Biochemist: The target is a CASTOR ACT domain-containing protein from Flavobacteriales.

Target sequence: MNFQFYLFPKKYVFTKSIGFDKHSLLFFNESKYNTSIIEKSKALNLRIDYTFESRCIKLMTKTKLTDVGISSKITSILASNDIPCNVISGYENDYFFVPVNDGLKAFQILNSLS

Starting antibody Fv, numbered sequentially along each chain: VH: EVQLVESGGGLVQPKGSLKLSCAASGFTFSSYSMNWVRQAPGKGLEWVARIMSKRLNYVTYYADSVKDRFTISRDDSQSMLYLQMNNLKTEDTAMYYCVRSDFAYWGQGTSVTVSS VL: DIQMTQSPASLSASVGETVTITCRASGNVQGLLAWFQQKQGKSPQLLVYNSKNLKDGVPSRFSGSGSGTQYSLKINSLQPEDFGSYYCQHSVTNIRTFGGGTKLEIK

A model of the two together, with the target as the first chain:
Amino acid sequence: MNFQFYLFPKKYVFTKSIGFDKHSLLFFNESKYNTSIIEKSKALNLRIDYTFESRCIKLMTKTKLTDVGISSKITSILASNDIPCNVISGYENDYFFVPVNDGLKAFQILNSLS
Amino acid sequence: EVQLVESGGGLVQPKGSLKLSCAASGFTFSSYSMNWVRQAPGKGLEWVARIMSKRLNYVTYYADSVKDRFTISRDDSQSMLYLQMNNLKTEDTAMYYCVRSDFAYWGQGTSVTVSS
Amino acid sequence: DIQMTQSPASLSASVGETVTITCRASGNVQGLLAWFQQKQGKSPQLLVYNSKNLKDGVPSRFSGSGSGTQYSLKINSLQPEDFGSYYCQHSVTNIRTFGGGTKLEIK
């Protein structure tokens, strides 16, 4: 089984906001605030407080929704190799956010899966 | 230069206790999960315990053979890894190695002999 | 836990020969398998990680292969310094089980 991954070149951050931002990679409405994932450069330019500076790795391999276990396996493998991970499951693809300094290590591990 | 130096081994009687230490240098200790691995005389390698890094909440894992008798711990401010060994048995006799999570760096080991 | 079974348990070979050591896992380790060399009286040394990546400084006569539950370490053109014990280990979980080892003796 060959999994294909793409490491996004940009850095991302998690933010807490009250208002909608149409330029965010993710916007998740919560009861008292919103969680957004945006490019680090944008957060700096807009002087937005942020946390969890990260790299994003997209699972490019098409999977059916019935293949739900794939994302949990990937996160478990990353954790066992000292890499914490936040997963965002998109409609067709999963996205894995890892600490910025672990991006290349995470990508190497994931590309070695066989 | 990454260095791992174990200490605290010695001769101890069955049901006794011993605490091993490992001094780490040359890397950001708090960023790495750490392991203990042992090797009985003339035998193979046996993984003993693992403690995760700070950002993975210091979660611990143990081999079944040592569970509830051994406690792995760390002090990130002093770059120290520990193994508290209680209720020791003769089968715990081994060389004990301190090992970084990538298993690319091993200490030279400290010897533990459990004998009456 | 995933158990690792190595074969052969011991092996004798001459300088210049090619040898292969195998490692079978009781569950899929997905290519996350390492090989270690241990010379008499020394700490183990990492040779191969993630089944086929050589650690820096390891001679190219060493190579790793395999997938799923079956893995091999191949040593081409065996040298006198290659004698010792070899261990496989998986890293697919937080339990880092080693194989039982293979003792390589030079004839």

Structural biologist: All the structures and binding outcomes here come from computation, and none is a measurement.

Biochemist: Is the heavy-chain R50G variant a weaker or stronger partner for the target?

Structural biologist: Weaker, the prediction suggests. Glycine removes a long, positive side chain from CDR-H2. Neither version has a reliable placement on the target, so contacts cannot explain the difference. The starting sequence remains the working design.

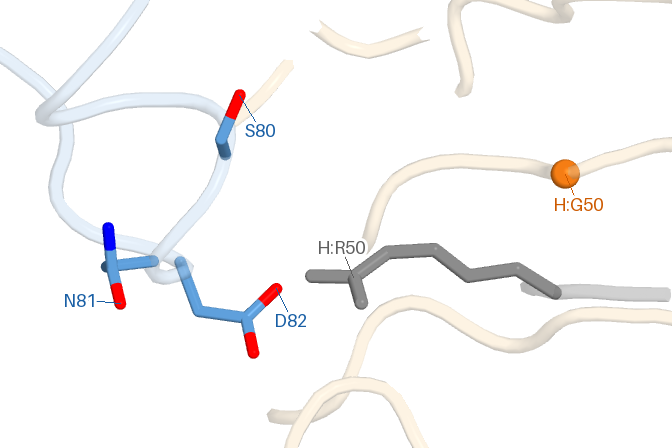
Heavy-chain R50G beside target Ser80, Asn81 and Asp82, with the old side chain gray, the new one orange and target residues blue. Only one of the repeated predictions is pictured each time, with dashes for its possible hydrogen bonds; some don't hold up in repeat predictions, and the text doesn't count them.

Biochemist: Is light-chain N50Y favourable or unfavourable for binding?

Structural biologist: Favourable, as modelled. The complex now has a credible arrangement, with this CDR-L2 tyrosine resting against the target's helical residues Gln108, Ile109 and Ser112. Its broad ring probably covers that surface better than a small, polar asparagine can. Tyr50 joins the working design.

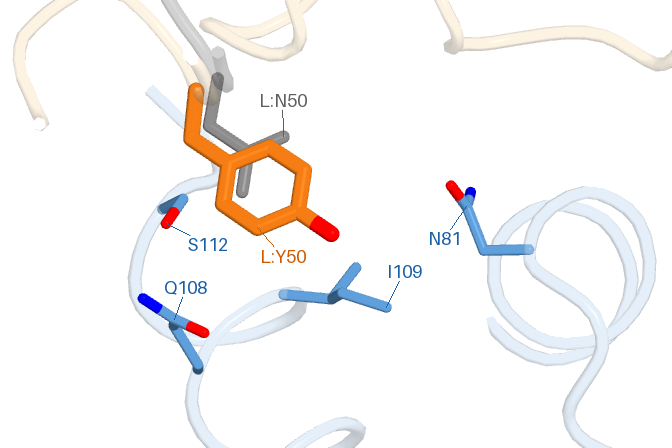
Light-chain N50Y with target Asn81, Gln108, Ile109 and Ser112.

Biochemist: Would you label heavy-chain R50H beneficial, detrimental or neutral?

Structural biologist: Detrimental, by a large predicted margin. In the working design, Arg50 hydrogen-bonds to the backbone of target Ser80; with histidine, the whole complex becomes uncertain. Histidine, like glycine, may lack the reach and positive charge needed here. Arg50 stays.

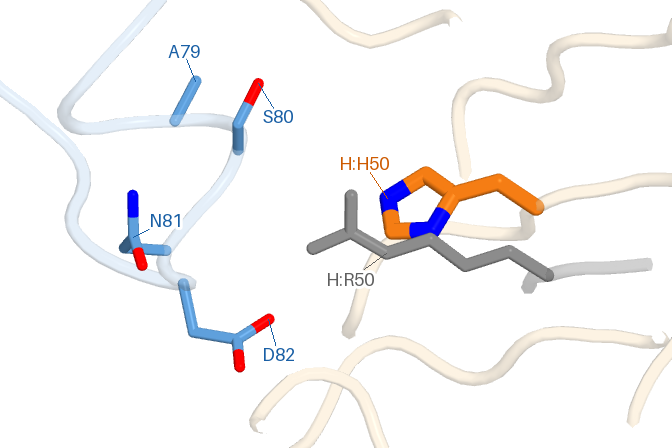
Heavy-chain R50H with target Ala79, Ser80, Asn81 and Asp82.

Biochemist: Does light-chain N94F help, hurt or make no difference?

Structural biologist: It is predicted to help. The CDR-L3 asparagine only grazes target Ser80, whereas phenylalanine lies against both Ala79 and Ser80. Those small helical side chains plausibly leave room for a ring to settle close. Phe94 is carried forward.

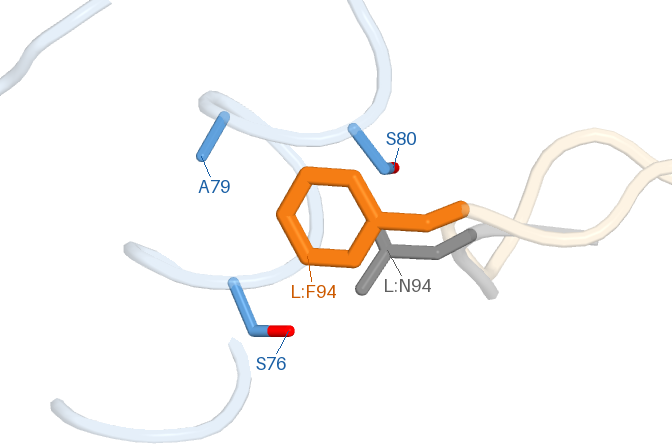
Light-chain N94F with target Ser76, Ala79 and Ser80.

Biochemist: Could light-chain Y50D boost binding?

Structural biologist: No, it is expected to reduce it. Aspartate keeps the contact with target Ser112 but loses Gln108 and Ile109. A short, charged group seems a poor cover for this partly nonpolar patch, so Tyr50 stays.

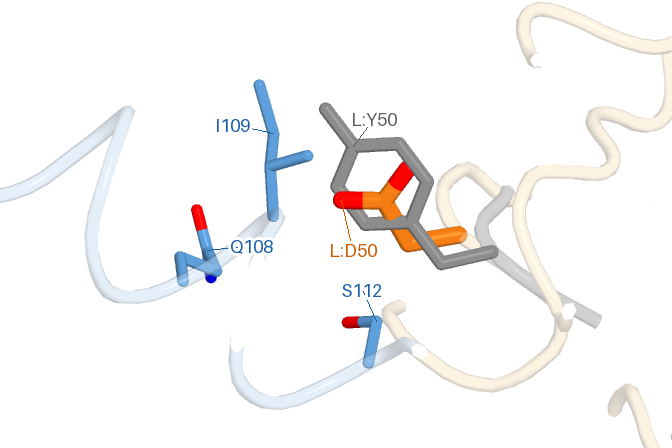
Light-chain Y50D with target Gln108, Ile109 and Ser112.

Biochemist: Do light-chain Q30W, L32I and N53I together make a weaker or stronger partner?

Structural biologist: Stronger, going by the prediction. In CDR-L1, Trp30 keeps glutamine's backbone-to-backbone hydrogen bond with target Ser114 and adds contact with Phe3, Lys73 and Ile77. Nearby, Ile32 still touches target Leu113 but gives up leucine's contact with Ile109. In CDR-L2, Ile53 leans on target Gln108, where asparagine only brushed Ser112.

Light-chain Gly68 and Ser91 also gain backbone hydrogen bonds, to target Ser114 and Ser80 respectively. More buried nonpolar surface may explain the gain, but this trial cannot credit any single substitution. All three enter the working design.

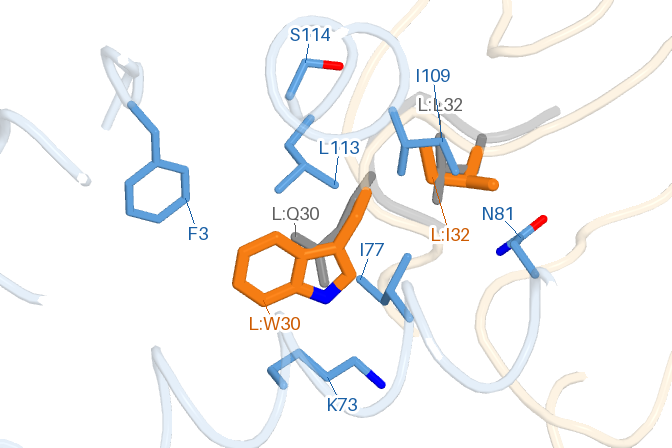
Light-chain Q30W and L32I with target Phe3, Lys73, Ile77, Asn81, Ile109, Leu113 and Ser114.

Biochemist: Is the reversal, light-chain I32L, favourable or unfavourable?

Structural biologist: Neither; it looks neutral in the model. Leucine touches target Ile77 and Ile109 as well as Leu113, while light-chain Ser91 loses its backbone bond to target Ser80. Either isomer seems to suit this hydrophobic patch, so L32I probably contributes little to the preceding gain. The working design keeps Ile32.

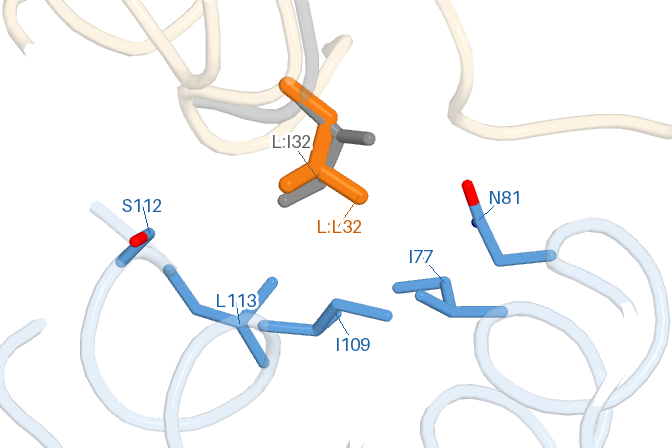
Light-chain I32L with target Ile77, Asn81, Ile109, Ser112 and Leu113.

Biochemist: Which label fits heavy-chain L56H: beneficial, detrimental or neutral?

Structural biologist: Neutral, as computed. This CDR-H2 leucine sits against Asp82 and Pro84 in a target loop. Histidine retains both contacts and adds a hydrogen bond to the Asp82 backbone, which may merely replace a bond to water. Leu56 stays.

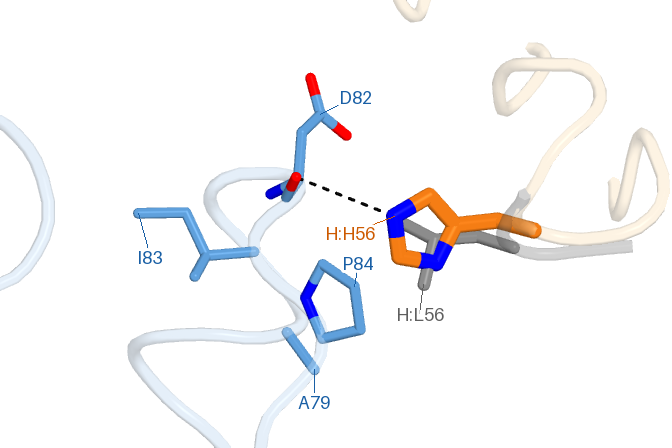
Heavy-chain L56H with target Ala79, Asp82, Ile83 and Pro84.

Biochemist: How do you rate heavy-chain L56A: helps, hurts or neutral?

Structural biologist: Neutral, according to the prediction. Alanine makes no lasting contact with the target, which suggests that leucine's contacts with Asp82 and Pro84 contribute little. The working design is unchanged.

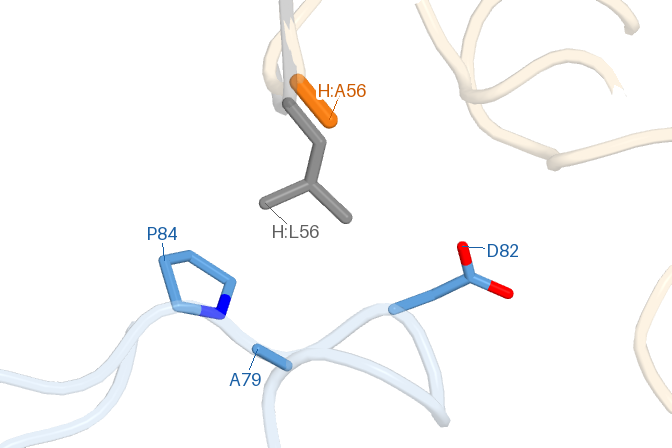
Heavy-chain L56A with target Ala79, Asp82 and Pro84.

Biochemist: Could heavy-chain S53E strengthen binding?

Structural biologist: Yes, it is predicted to. The CDR-H2 serine has no consistent target contact, while glutamate brings a negative charge close to the target's equally negative Asp82. Light-chain Ser91 also loses its backbone bond to target Ser80. Both changes would ordinarily be costs, so the contacts do not explain the gain. Glu53 enters the working design.

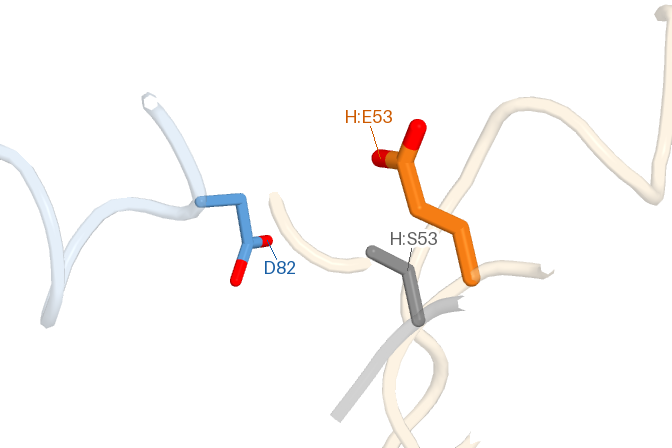
Heavy-chain S53E with target Asp82.

Biochemist: Is the heavy-chain L56V variant a weaker or stronger partner?

Structural biologist: Weaker, it appears from the model. Valine loses leucine's contact with target Asp82 and only skims Pro84. Lost contact alone is an unconvincing reason, since alanine is tolerated, although that comparison lacks heavy-chain Glu53. Valine's branching near the backbone might sit awkwardly in the loop. Leu56 remains.

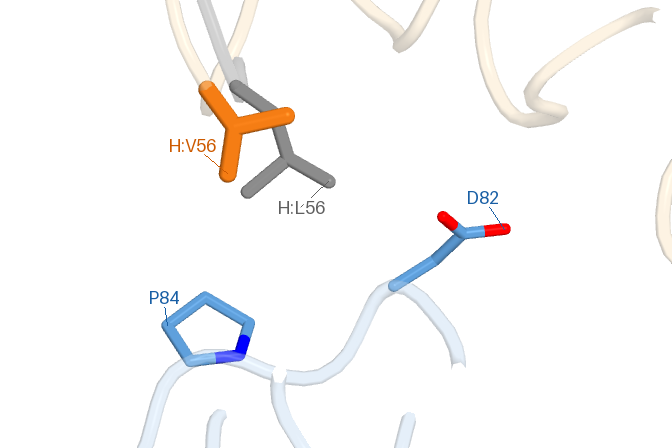
Heavy-chain L56V with target Asp82 and Pro84.

Biochemist: Is heavy-chain L56E favourable or unfavourable?

Structural biologist: Unfavourable, in the prediction. Glutamate likewise leaves target Asp82 and hardly reaches Pro84. Elsewhere, heavy-chain Met52 gains contact with Asp82, heavy-chain Ser101 hydrogen-bonds to it, and light-chain Ser91 recovers its bond to target Ser80, yet these do not compensate. Another negative charge in the vicinity of heavy-chain Glu53 and target Asp82 may be too much. Leu56 is retained.

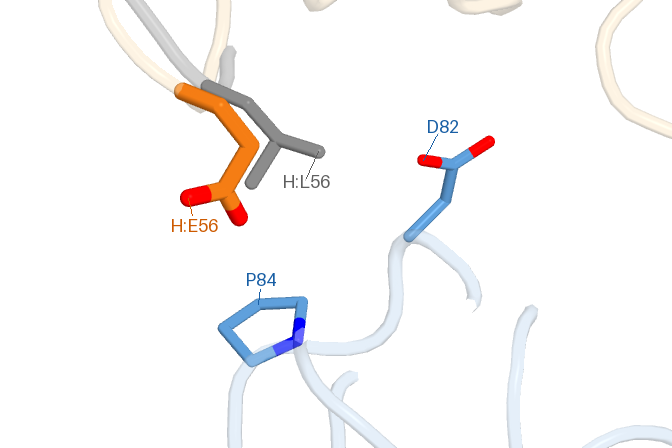
Heavy-chain L56E with target Asp82 and Pro84.

Biochemist: Would you call heavy-chain S33Y beneficial, detrimental or neutral?

Structural biologist: Detrimental, and the predicted loss is large. This CDR-H1 serine hydrogen-bonds to target Asp82, and with tyrosine the antibody has no dependable placement. Tyrosine also offers a hydroxyl, but on a far bulkier side chain that probably cannot fit. Ser33 stays.

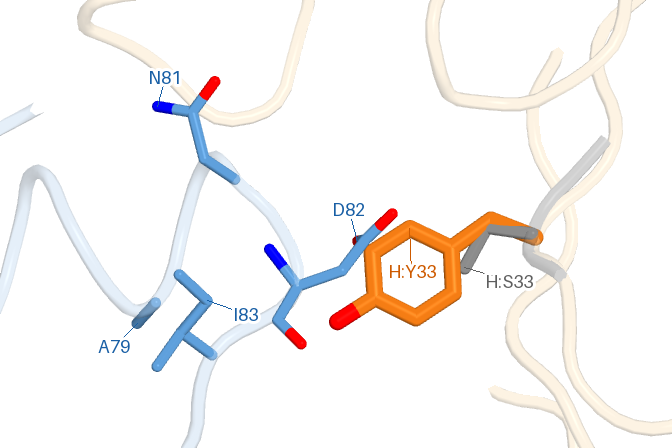
Heavy-chain S33Y, laid onto the earlier design's pose, with target Ala79, Asn81, Asp82 and Ile83.

Biochemist: Does combining heavy-chain R55I with light-chain N28L and W30V help, hurt or change nothing?

Structural biologist: It is predicted to hurt badly. In the working design, Arg55 of CDR-H2 hydrogen-bonds to the target's Asp82 backbone and forms a salt bridge with Asp102. In CDR-L1, Asn28 lightly touches target Ser114, while Trp30 lies against Met1, Lys73 and Ile77 and bonds backbone to backbone with Ser114.

The variant cannot be placed with confidence. Losing arginine's charge or tryptophan's broad surface could each matter, but the three substitutions cannot be separated. None is kept.

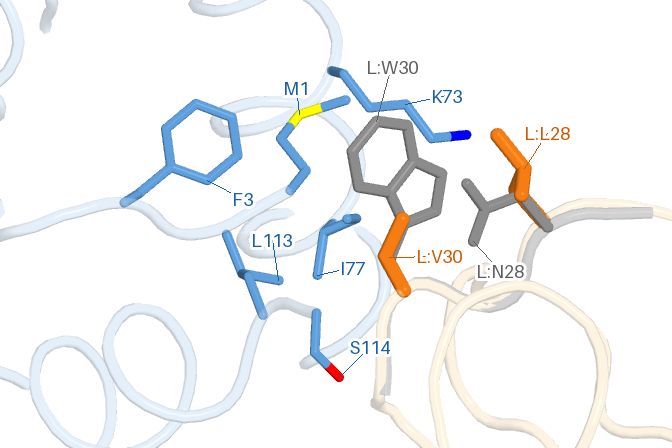
Light-chain W30V and N28L, laid onto the earlier design's pose, with target Met1, Phe3, Lys73, Ile77, Leu113 and Ser114.

Biochemist: Could heavy-chain R50K and E53Y, together with light-chain Y50H, boost binding?

Structural biologist: No, they are expected to reduce it. Heavy-chain Lys50 preserves arginine's hydrogen bond to the target's Ser80 backbone and its salt bridge with Asp82. Heavy-chain Tyr53 replaces the like-charge pairing with contact against Asp82 and a bond to its backbone. Light-chain His50 still meets target Gln108, Ile109 and Ser112, as tyrosine does.

Meanwhile, heavy-chain Arg55 gains contact with target Pro99 but loses its bond to the Asp82 backbone. Heavy-chain Ser101 gains a hydrogen bond to target Asp82, and light-chain Ser91 loses one to Asn81. These exchanges do not clearly explain the decline or single out a substitution. The working design stands.

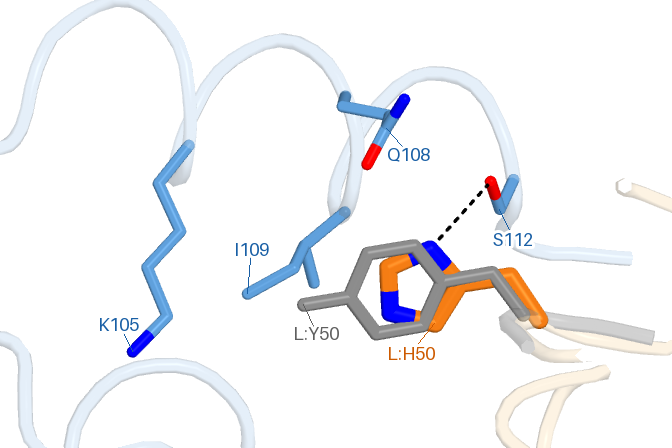
Light-chain Y50H with target Lys105, Gln108, Ile109 and Ser112.

Biochemist: Which design comes out best overall?

Structural biologist: The one carrying heavy-chain S53E and light-chain Q30W, L32I, N50Y, N53I and N94F. It is predicted to bind far better than the starting antibody, with a confidently modelled interface.

Final sequence: VH: EVQLVESGGGLVQPKGSLKLSCAASGFTFSSYSMNWVRQAPGKGLEWVARIMEKRLNYVTYYADSVKDRFTISRDDSQSMLYLQMNNLKTEDTAMYYCVRSDFAYWGQGTSVTVSS VL: DIQMTQSPASLSASVGETVTITCRASGNVWGILAWFQQKQGKSPQLLVYYSKILKDGVPSRFSGSGSGTQYSLKINSLQPEDFGSYYCQHSVTFIRTFGGGTKLEIK

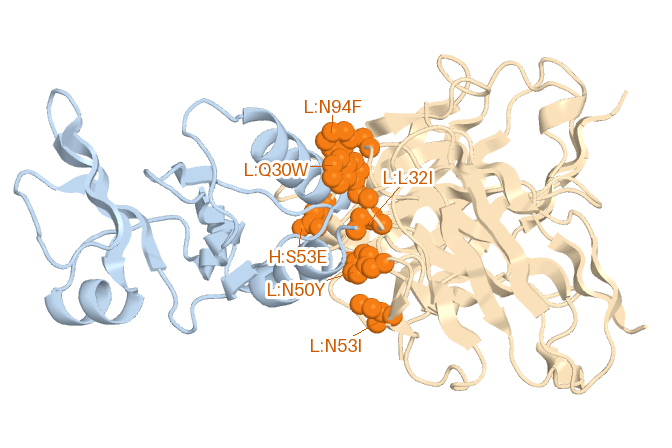
The whole final complex, with the target pale blue, the antibody pale orange and side chains that differ from the start as orange spheres.

Biochemist: What does this target want from a binder?

Structural biologist: The predictions favour broad side chains over the target's helices, alongside a polar network around its Ser80, Asn81 and Asp82. On the light chain, that means Tyr50 against target Gln108, Ile109 and Ser112, and Phe94 against Ala79 and Ser80. Light-chain Trp30 and Ile53 add coverage, though their individual worth is unresolved, and position 32 takes isoleucine or leucine. Light-chain Ser91, Val92 and Arg96 supply hydrogen bonds to target Ser80 or Asn81, while framework Ser67 and Gly68 meet Ser114.

On the heavy chain, the predictions favour a small hydrogen-bonding Ser33 and a long, positive Arg50 facing target Asp82, with Arg55 reaching Asp102. Glu53 is preferred to serine for reasons the contacts leave open. Position 56 tolerates leucine, histidine or alanine.

They argue against glycine or histidine at heavy-chain 50, tyrosine's bulk at heavy-chain 33, valine or glutamate at heavy-chain 56, and aspartate at light-chain 50. They also disfavour both discarded triple substitutions, especially the one that strips away heavy-chain Arg55 and light-chain Trp30 together.